An exposed phenylalanine marked one end of the site on the C-terminal domain of Saccharomyces cerevisiae glutathione S-transferase omega-like 2, where both helices of an 89-residue minibinder lay against it. Nothing here was measured: all structures and effects on binding came from structure prediction.

Target: PAQLKTQIDDFNSWVYDSINNGVYKTGFAEKAEVYESEVNNVFEHLDKVEKILSDKYSKLKAKYGEEDRQKILGEFFTVGDQLTEADIRLYTTVIRFDPVYVQHFKCNFTSIRAGYPFIHLWVRNLYWNYDAFRYTTDFDHIKLHYTRSHTRI

Starting binder: MSEKDKDKEKEKKKKLEKKILLELKEVQKEKFHNNQEFMEELMEEKLARYGPDKHEEIKKEFQEAMEIEKKFHDRIMEAIEKELKKLNQ

Co-folded model of the target and the binder:
């Protein structure tokens, strides 16, 4: 629907600028003030995603009751109540965040696992419940490619 | 649940999984393209700030980073194609 398309496009725009590109701007920053500006911007926008998901979880819990977790997670997505390209685009950065961007790009104020419980729940919901995400994500390969990386920054 | 209903639900799941894989494929292509363009821009900015004695080192640094991202990209695309092939059997 046209209404969801606009919401998806808006969400994708700032995710692209501030999260997907933000981790590279942080990792390749050569001056301390640029690094600080870019890493703050990454985490400010992760905070924004966390707020969106936290609010959605609260509404779904009110709708279905706390013990009906399957129904809650069945609508637990970034835009609307179904899986959209907004989730797909964000997933590609979030799934790499803890194993790659925290350690190798110095996006290190916190990790998704430690600091973003609703983003963490959201990404696990996608990973474990969809073969398309599960079988195209290879954690060993992700870590292997970045383990020998110099900090070129 | 009847066998007819189980077959219908299995077919619906296959269609959803195929849709996700196709969208992942397009997203990954776009992400890789934009990432390569962005890294080239960052390299040019750094080259402009340093004299010629640093340029070879700077170019090598970015070429190595872009190669790492290309290897990761190629592996993801291979995994997507493998999963699409399974669904088309």
């Amino acid at each position: 629907p046209a209404q969801l398309k606009t919401q998806i496009d808006d969400f994708n725009s700032w995710v692209y600028d501030s999260i997907n590109n933000g981790v590279y701007k942080t990792g390749f920053a050569e001056k301390a003030e640029v690094y600080e500006s870019e890493v703050n911007n990454v985490f400010e926008h992760l905070d924004k995603v966390e707020k969106i998901l936290s609010d959605k979880y609260s509404k779904l819990k009110a709708k279905y009751g706390e013990e009906d977790r399957q129904k809650i997670l069945g609508e637990f997505f970034t835009v609307g109540d179904q899986l959209t390209e907004a989730d797909i685009r964000l997933y590609t950065t979030v799934i790499r965040f803890d194993p790659v961007y925290v350690q190798h790009f110095k996006c290190n104020f916190t990790s998704i696992r430690a600091g973003y419980p609703f983003i963490h729940l959201w990404v696990r919901n996608l990973y474990w419940n969809y073969d398309a995400f599960r079988y195209t994500t290879d954690f060993d390969h992700i870590k292997l490619h970045y383990t020998r990386s110099h900090t070129r920054i | 649940m009847s066998e007819k209903d189980k077959d219908k639900e299995k077919e619906k799941k296959k269609k959803l999984e195929k849709k996700i894989l196709l969208e992942l494929k397009e997203v990954q292509k776009e992400k890789f393209h934009n990432n390569q363009e962005f890294m080239e821009e960052l390299m040019e900015e750094k080259l402009a700030r340093y004299g010629p004695d640093k340029h070879e080192e700077i170019k090598k640094e970015f070429q190595e980073a872009m190669e790492i991202e290309k290897k990761f990209h190629d592996r993801i695309m291979e995994a997507i194609e493998k999963e699409l092939k399974k669904l088309n059997q």

Each variant was made by editing the best binder so far, called the reference.

The first variant was p.Lys31Asn/p.Glu61Tyr. Lys31 had hydrogen-bonded to target Thr92 and Thr93, and Glu61 had rested against target Arg152. Predicted affinity held steady. Tyr61 kept its contact while Asn31 only grazed Thr92, suggesting that the lysine's hydrogen bonds were dispensable.

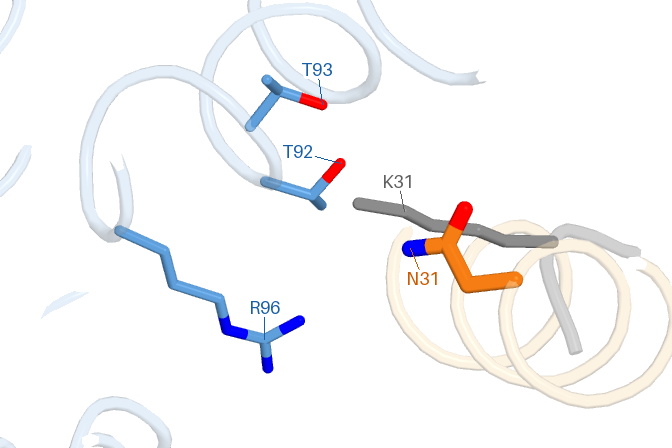
Binder p.Lys31Asn, old side chain gray and new orange, with target Thr92, Thr93 and Arg96 in blue. These views use one predicted model apiece and draw its polar contacts as dashes; the text counts only contacts that most of the models share.

In p.Glu23Arg/p.Tyr50Lys, the glutamate had touched target Ile88 and the loop tyrosine had hydrogen-bonded to target Glu30. The complex was predicted to be about as stable. Arg23 added a salt bridge to target Glu85 and Lys50 hardly reached Glu30, so gain and loss may have cancelled.

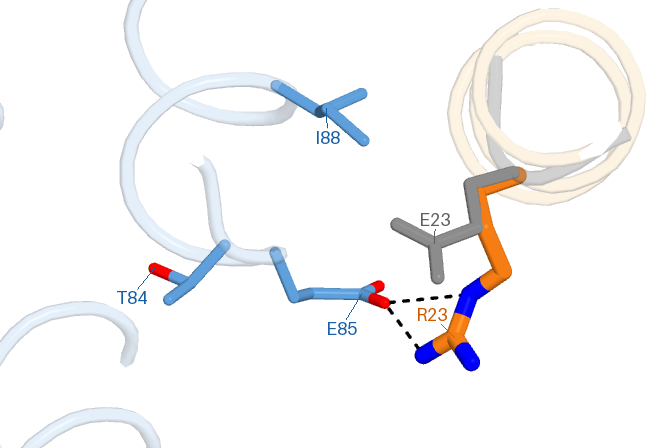
Binder p.Glu23Arg beside target Thr84, Glu85 and Ile88.

The edit p.Tyr50Phe removed only the hydroxyl that bonded to target Glu30. Predicted binding was essentially unchanged. The ring still lay against Glu30, so that bond probably contributed little.

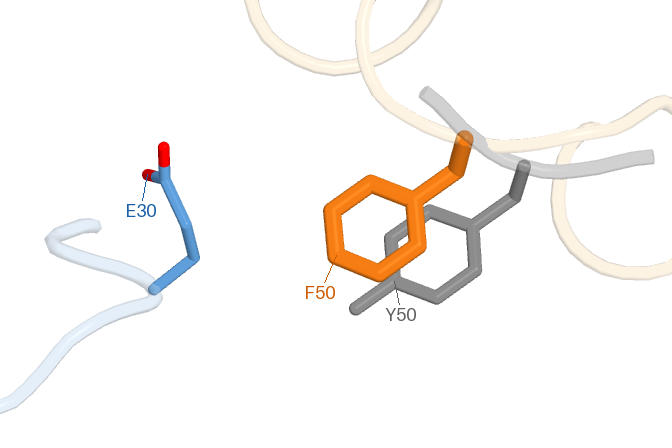
Binder p.Tyr50Phe with target Glu30.

Next came p.Glu69Leu/p.Glu83Arg. Glu69 had a hydrogen bond to target Tyr24 and a salt bridge to target Arg96, while Glu83 leaned on target Tyr135. The pair was predicted to weaken binding. Arg83 gained a salt bridge to target Asp131, but Leu69 found no stable partner, and binder Glu17 lost its bonds to the target backbone. Those polar losses plausibly outweighed the gain.

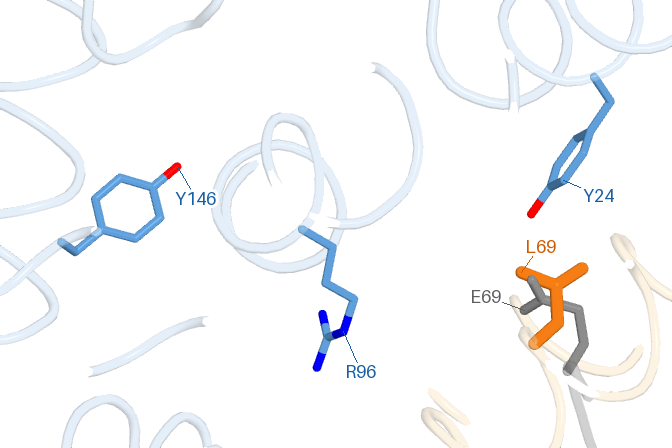
Binder p.Glu69Leu among target Tyr24, Arg96 and Tyr146.

With p.Lys31Ser/p.Glu69Met, the partner of target Thr92 and Thr93 changed together with that of target Tyr24 and Arg96. Predicted affinity decreased. Neither new residue held a contact. Because replacing Lys31 had been tolerated earlier, losing the Glu69 carboxylate was the likelier cause.

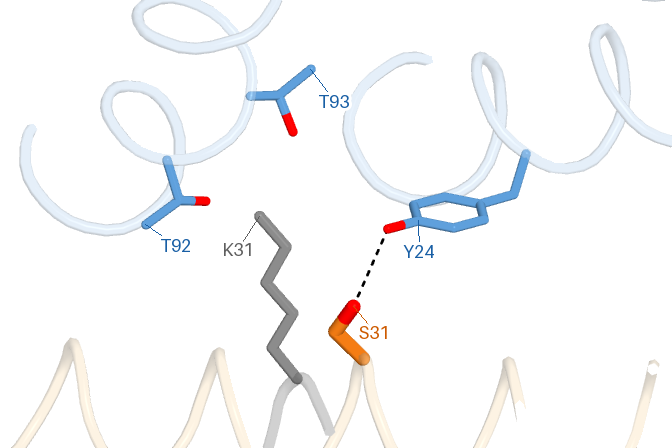
Binder p.Lys31Ser near target Tyr24, Thr92 and Thr93.

Variant p.Glu17Asp/p.Lys46Gln shortened a glutamate that bonded to the backbone of target Asp131 and Ala132, and replaced a lysine that brushed target Glu30. It was predicted to stabilize the complex and became the reference. Gln46 hydrogen-bonded to Glu30. Asp17 lost the backbone bonds and stayed near the like-charged Asp131, but binder Lys13 now formed a salt bridge with that target residue. Either new interaction could have been responsible.

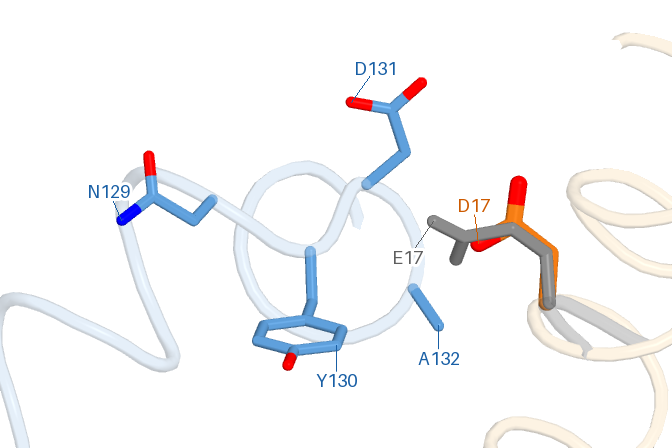
Binder p.Glu17Asp beside target Tyr130, Asp131 and Ala132.

Two rings changed in p.Phe38Trp/p.Phe62Val: Phe38 had covered target Tyr24 and Lys25, and Phe62 had met target Phe28. The edits were predicted to destabilize the complex. Trp38 reached Tyr24 and Phe28, but Val62 lost touch with the target and several contacts elsewhere disappeared. Valine may have been too small, tryptophan too bulky, or both.

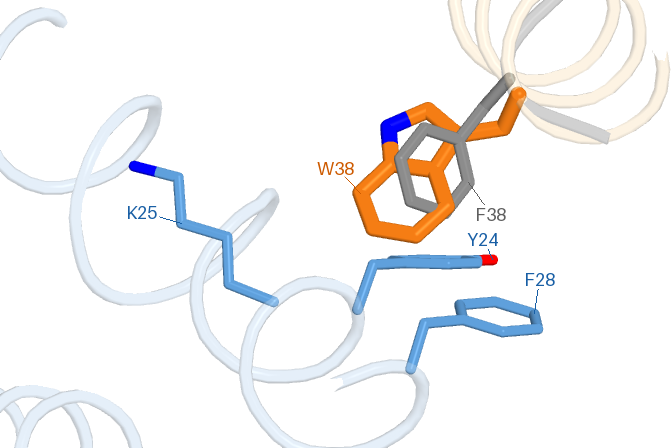
Binder p.Phe38Trp with target Tyr24, Lys25 and Phe28, the old binder overlaid on the new pose.

The edit p.Glu61Gln neutralized a residue lying against target Arg152 and near the negative charge of target Glu30. Predicted affinity hardly moved. Gln61 settled against target Phe28, and the repulsion it relieved had apparently been minor.

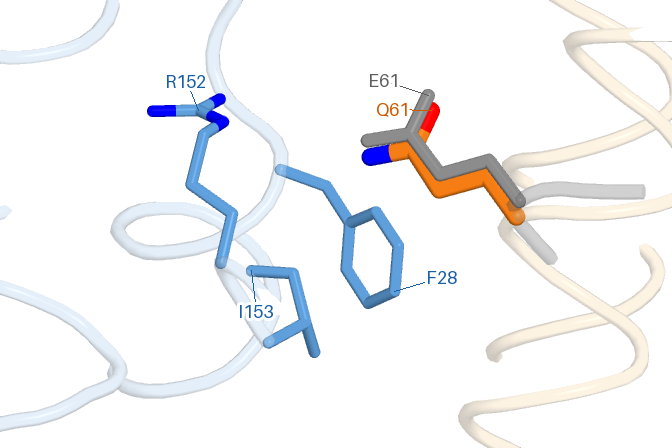
Binder p.Glu61Gln near target Phe28, Arg152 and Ile153.

In p.Lys31Ser/p.Leu42Phe, the lysine had bonded to target Thr92 and Thr93, and the leucine had touched target Phe28. No clear change in binding was predicted. The binder shifted, with Ser31 skimming target Tyr24 and Phe42 spanning target Phe28, Glu30 and Arg152. The rearrangement seemed to trade contacts evenly.

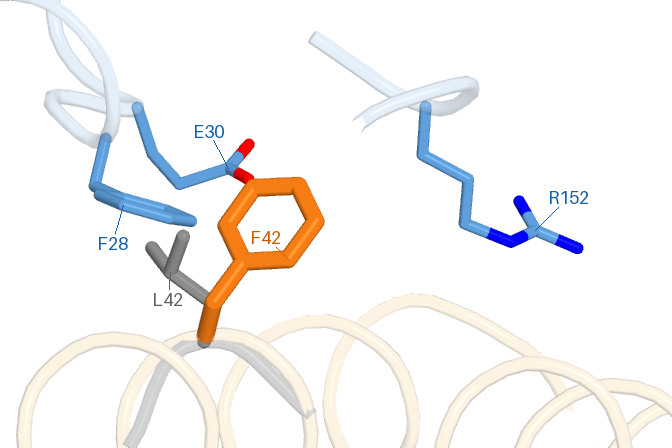
Binder p.Leu42Phe with target Phe28, Glu30 and Arg152, the old binder overlaid on the new pose.

The charge reversal p.Lys71Glu affected a residue resting on target His145. It was predicted to weaken binding. Glu71 formed a salt bridge with target Arg148 and binder Ile68 picked up His145, so the contacts did not explain the result.

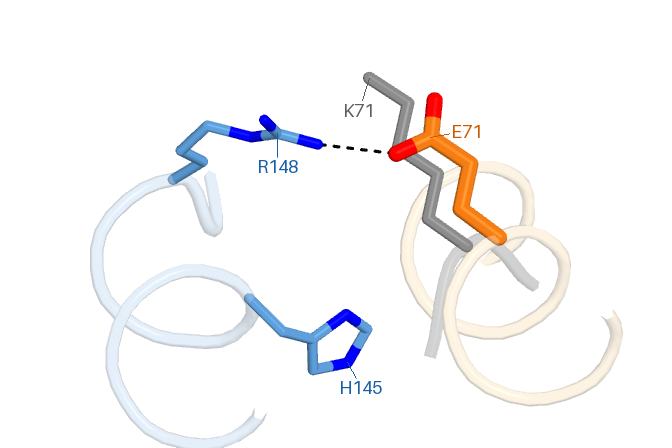
Binder p.Lys71Glu beside target His145 and Arg148.

Variant p.Val27Ser/p.Met39Ile replaced a valine nestled against target Ile88 and Arg89 and a methionine just within reach of target Phe28. Predicted affinity fell. Ile39 met target Tyr24, but Ser27 scarcely touched the valine's partners, suggesting that a small polar group covered this patch poorly.

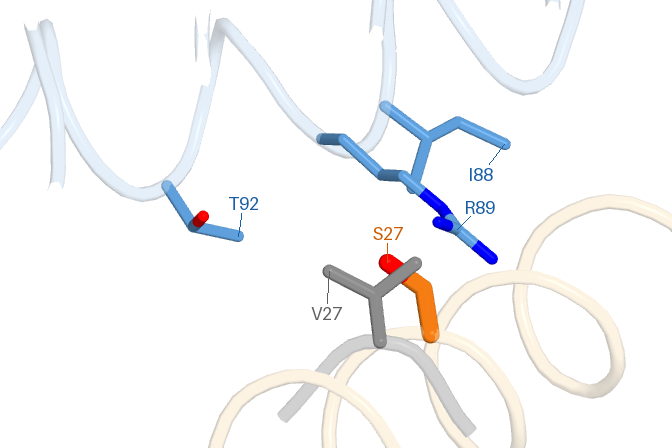
Binder p.Val27Ser facing target Ile88, Arg89 and Thr92.

In p.Asp17Ser/p.Ala65Leu, the aspartate had sat near target Asp131 and the alanine against target Phe28. A less stable complex was predicted. Ser17 made only glancing contact and Leu65 still met Phe28, but binder Lys13 lost its salt bridge and binder Ile68 left target Tyr146. Crowding by leucine or the missing bridge could have accounted for this.

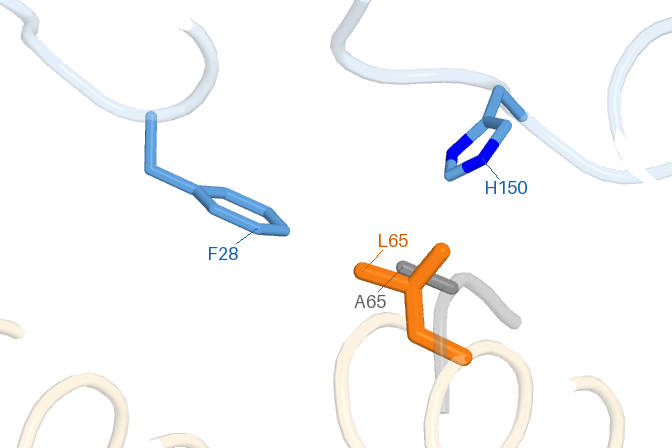
Binder p.Ala65Leu with target Phe28 and His150.

The edit p.Tyr50Asn replaced the loop tyrosine, which by now only grazed target Glu30. Predicted affinity increased, making this the reference. Asn50 hydrogen-bonded to Glu30, and binder Arg49 regained a salt bridge to it. Since losing the tyrosine's bond had cost little earlier, the benefit may have come from the two residues engaging the acid together.

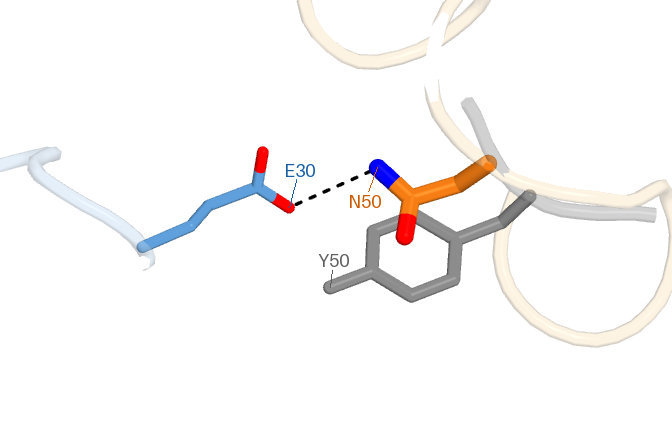
Binder p.Tyr50Asn beside target Glu30.

Variant p.Leu21Val/p.Val27Gln changed a leucine touching target Ala132 and the valine on target Ile88 and Arg89. It was predicted to weaken binding sharply. Val21 touched target Ala132 and Thr136, and Gln27 kept the valine's partners while bonding to the backbone of target Glu85 and Arg89. Binder Leu16 lost contact with target Tyr130. As with serine, polarity at position 27 may have been costly, though neither edit was tested alone.

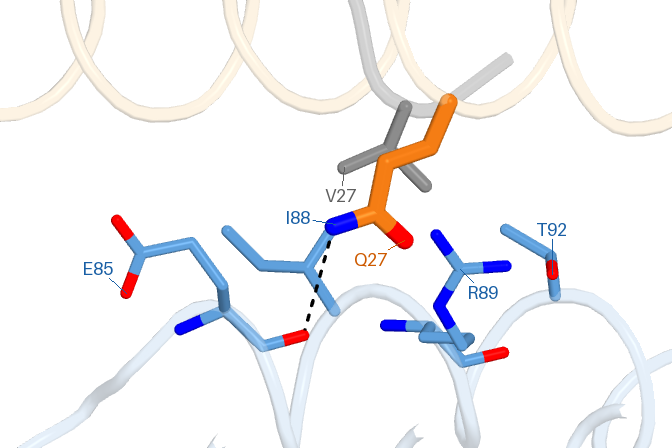
Binder p.Val27Gln among target Glu85, Ile88, Arg89 and Thr92.

In p.Phe38Leu/p.Glu61Arg, the ring had lain across target Asn21, Tyr24 and Lys25, and the glutamate against target Phe28. The pair was predicted to strengthen binding and was carried forward. Leu38 kept Asn21 and Tyr24, while Arg61 only skimmed target Phe28 and Ile153. Binder Met39 and Leu42 closed onto Phe28, perhaps because a smaller residue at 38 let the helix settle.

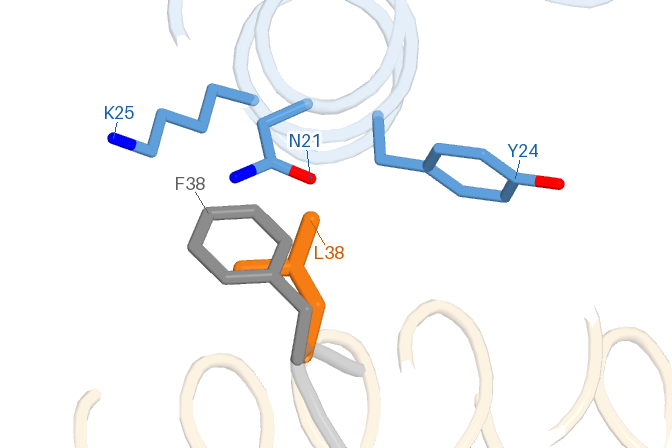
Binder p.Phe38Leu against target Asn21, Tyr24 and Lys25.

Variant p.Asn50His/p.Phe72Tyr altered the loop partner of target Glu30 and a ring set against target Arg96, His141 and Ile142. Predicted stability was much the same, and the reference stood. His50 preserved the hydrogen bond and Tyr72 kept Arg96 and Ile142, so both seemed adequate substitutes.

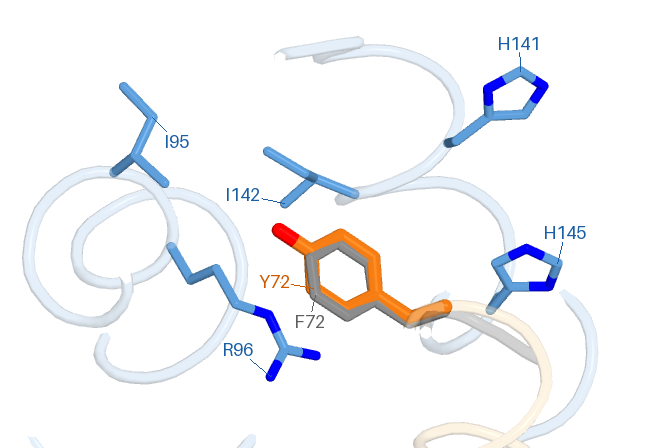
Binder p.Phe72Tyr near target Arg96, His141 and Ile142.

The best design overall was p.Glu17Asp/p.Phe38Leu/p.Lys46Gln/p.Tyr50Asn/p.Glu61Arg, with a confidently modelled interface and much stronger predicted binding than the start.

Final binder: MSEKDKDKEKEKKKKLDKKILLELKEVQKEKFHNNQELMEELMEEQLARNGPDKHEEIKKRFQEAMEIEKKFHDRIMEAIEKELKKLNQ

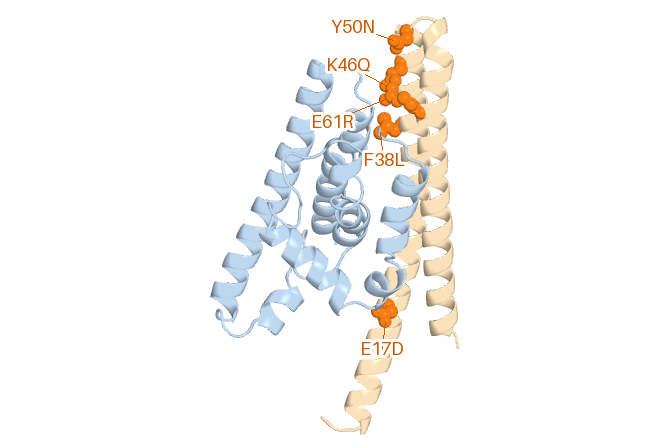
The final complex, target pale blue and binder pale orange, with changed side chains as orange spheres.

For this target, the predictions favored a snug hydrophobic face over Tyr24 and Phe28, built from binder Leu38, Met39, Leu42, Phe62 and a small Ala65. They also favored a nonpolar valine at binder position 27 against target Ile88, and a carboxylate at 69 linking target Tyr24, Arg96 and Tyr146, with an aromatic ring nearby at 72. At the edges, target Glu30 was best met by binder Gln46, Arg49 and a hydrogen-bonding Asn or His at 50, and target Asp131 by binder Lys13.

Binder positions 31 and 61 appeared permissive. The predictions argued against glutamate at 71 and, on the evidence of paired edits, against polar residues at 27, hydrophobic ones at 69, extra bulk at 38 or 65, and a small residue at 62. An added salt bridge or hydrogen bond did not by itself ensure higher predicted affinity.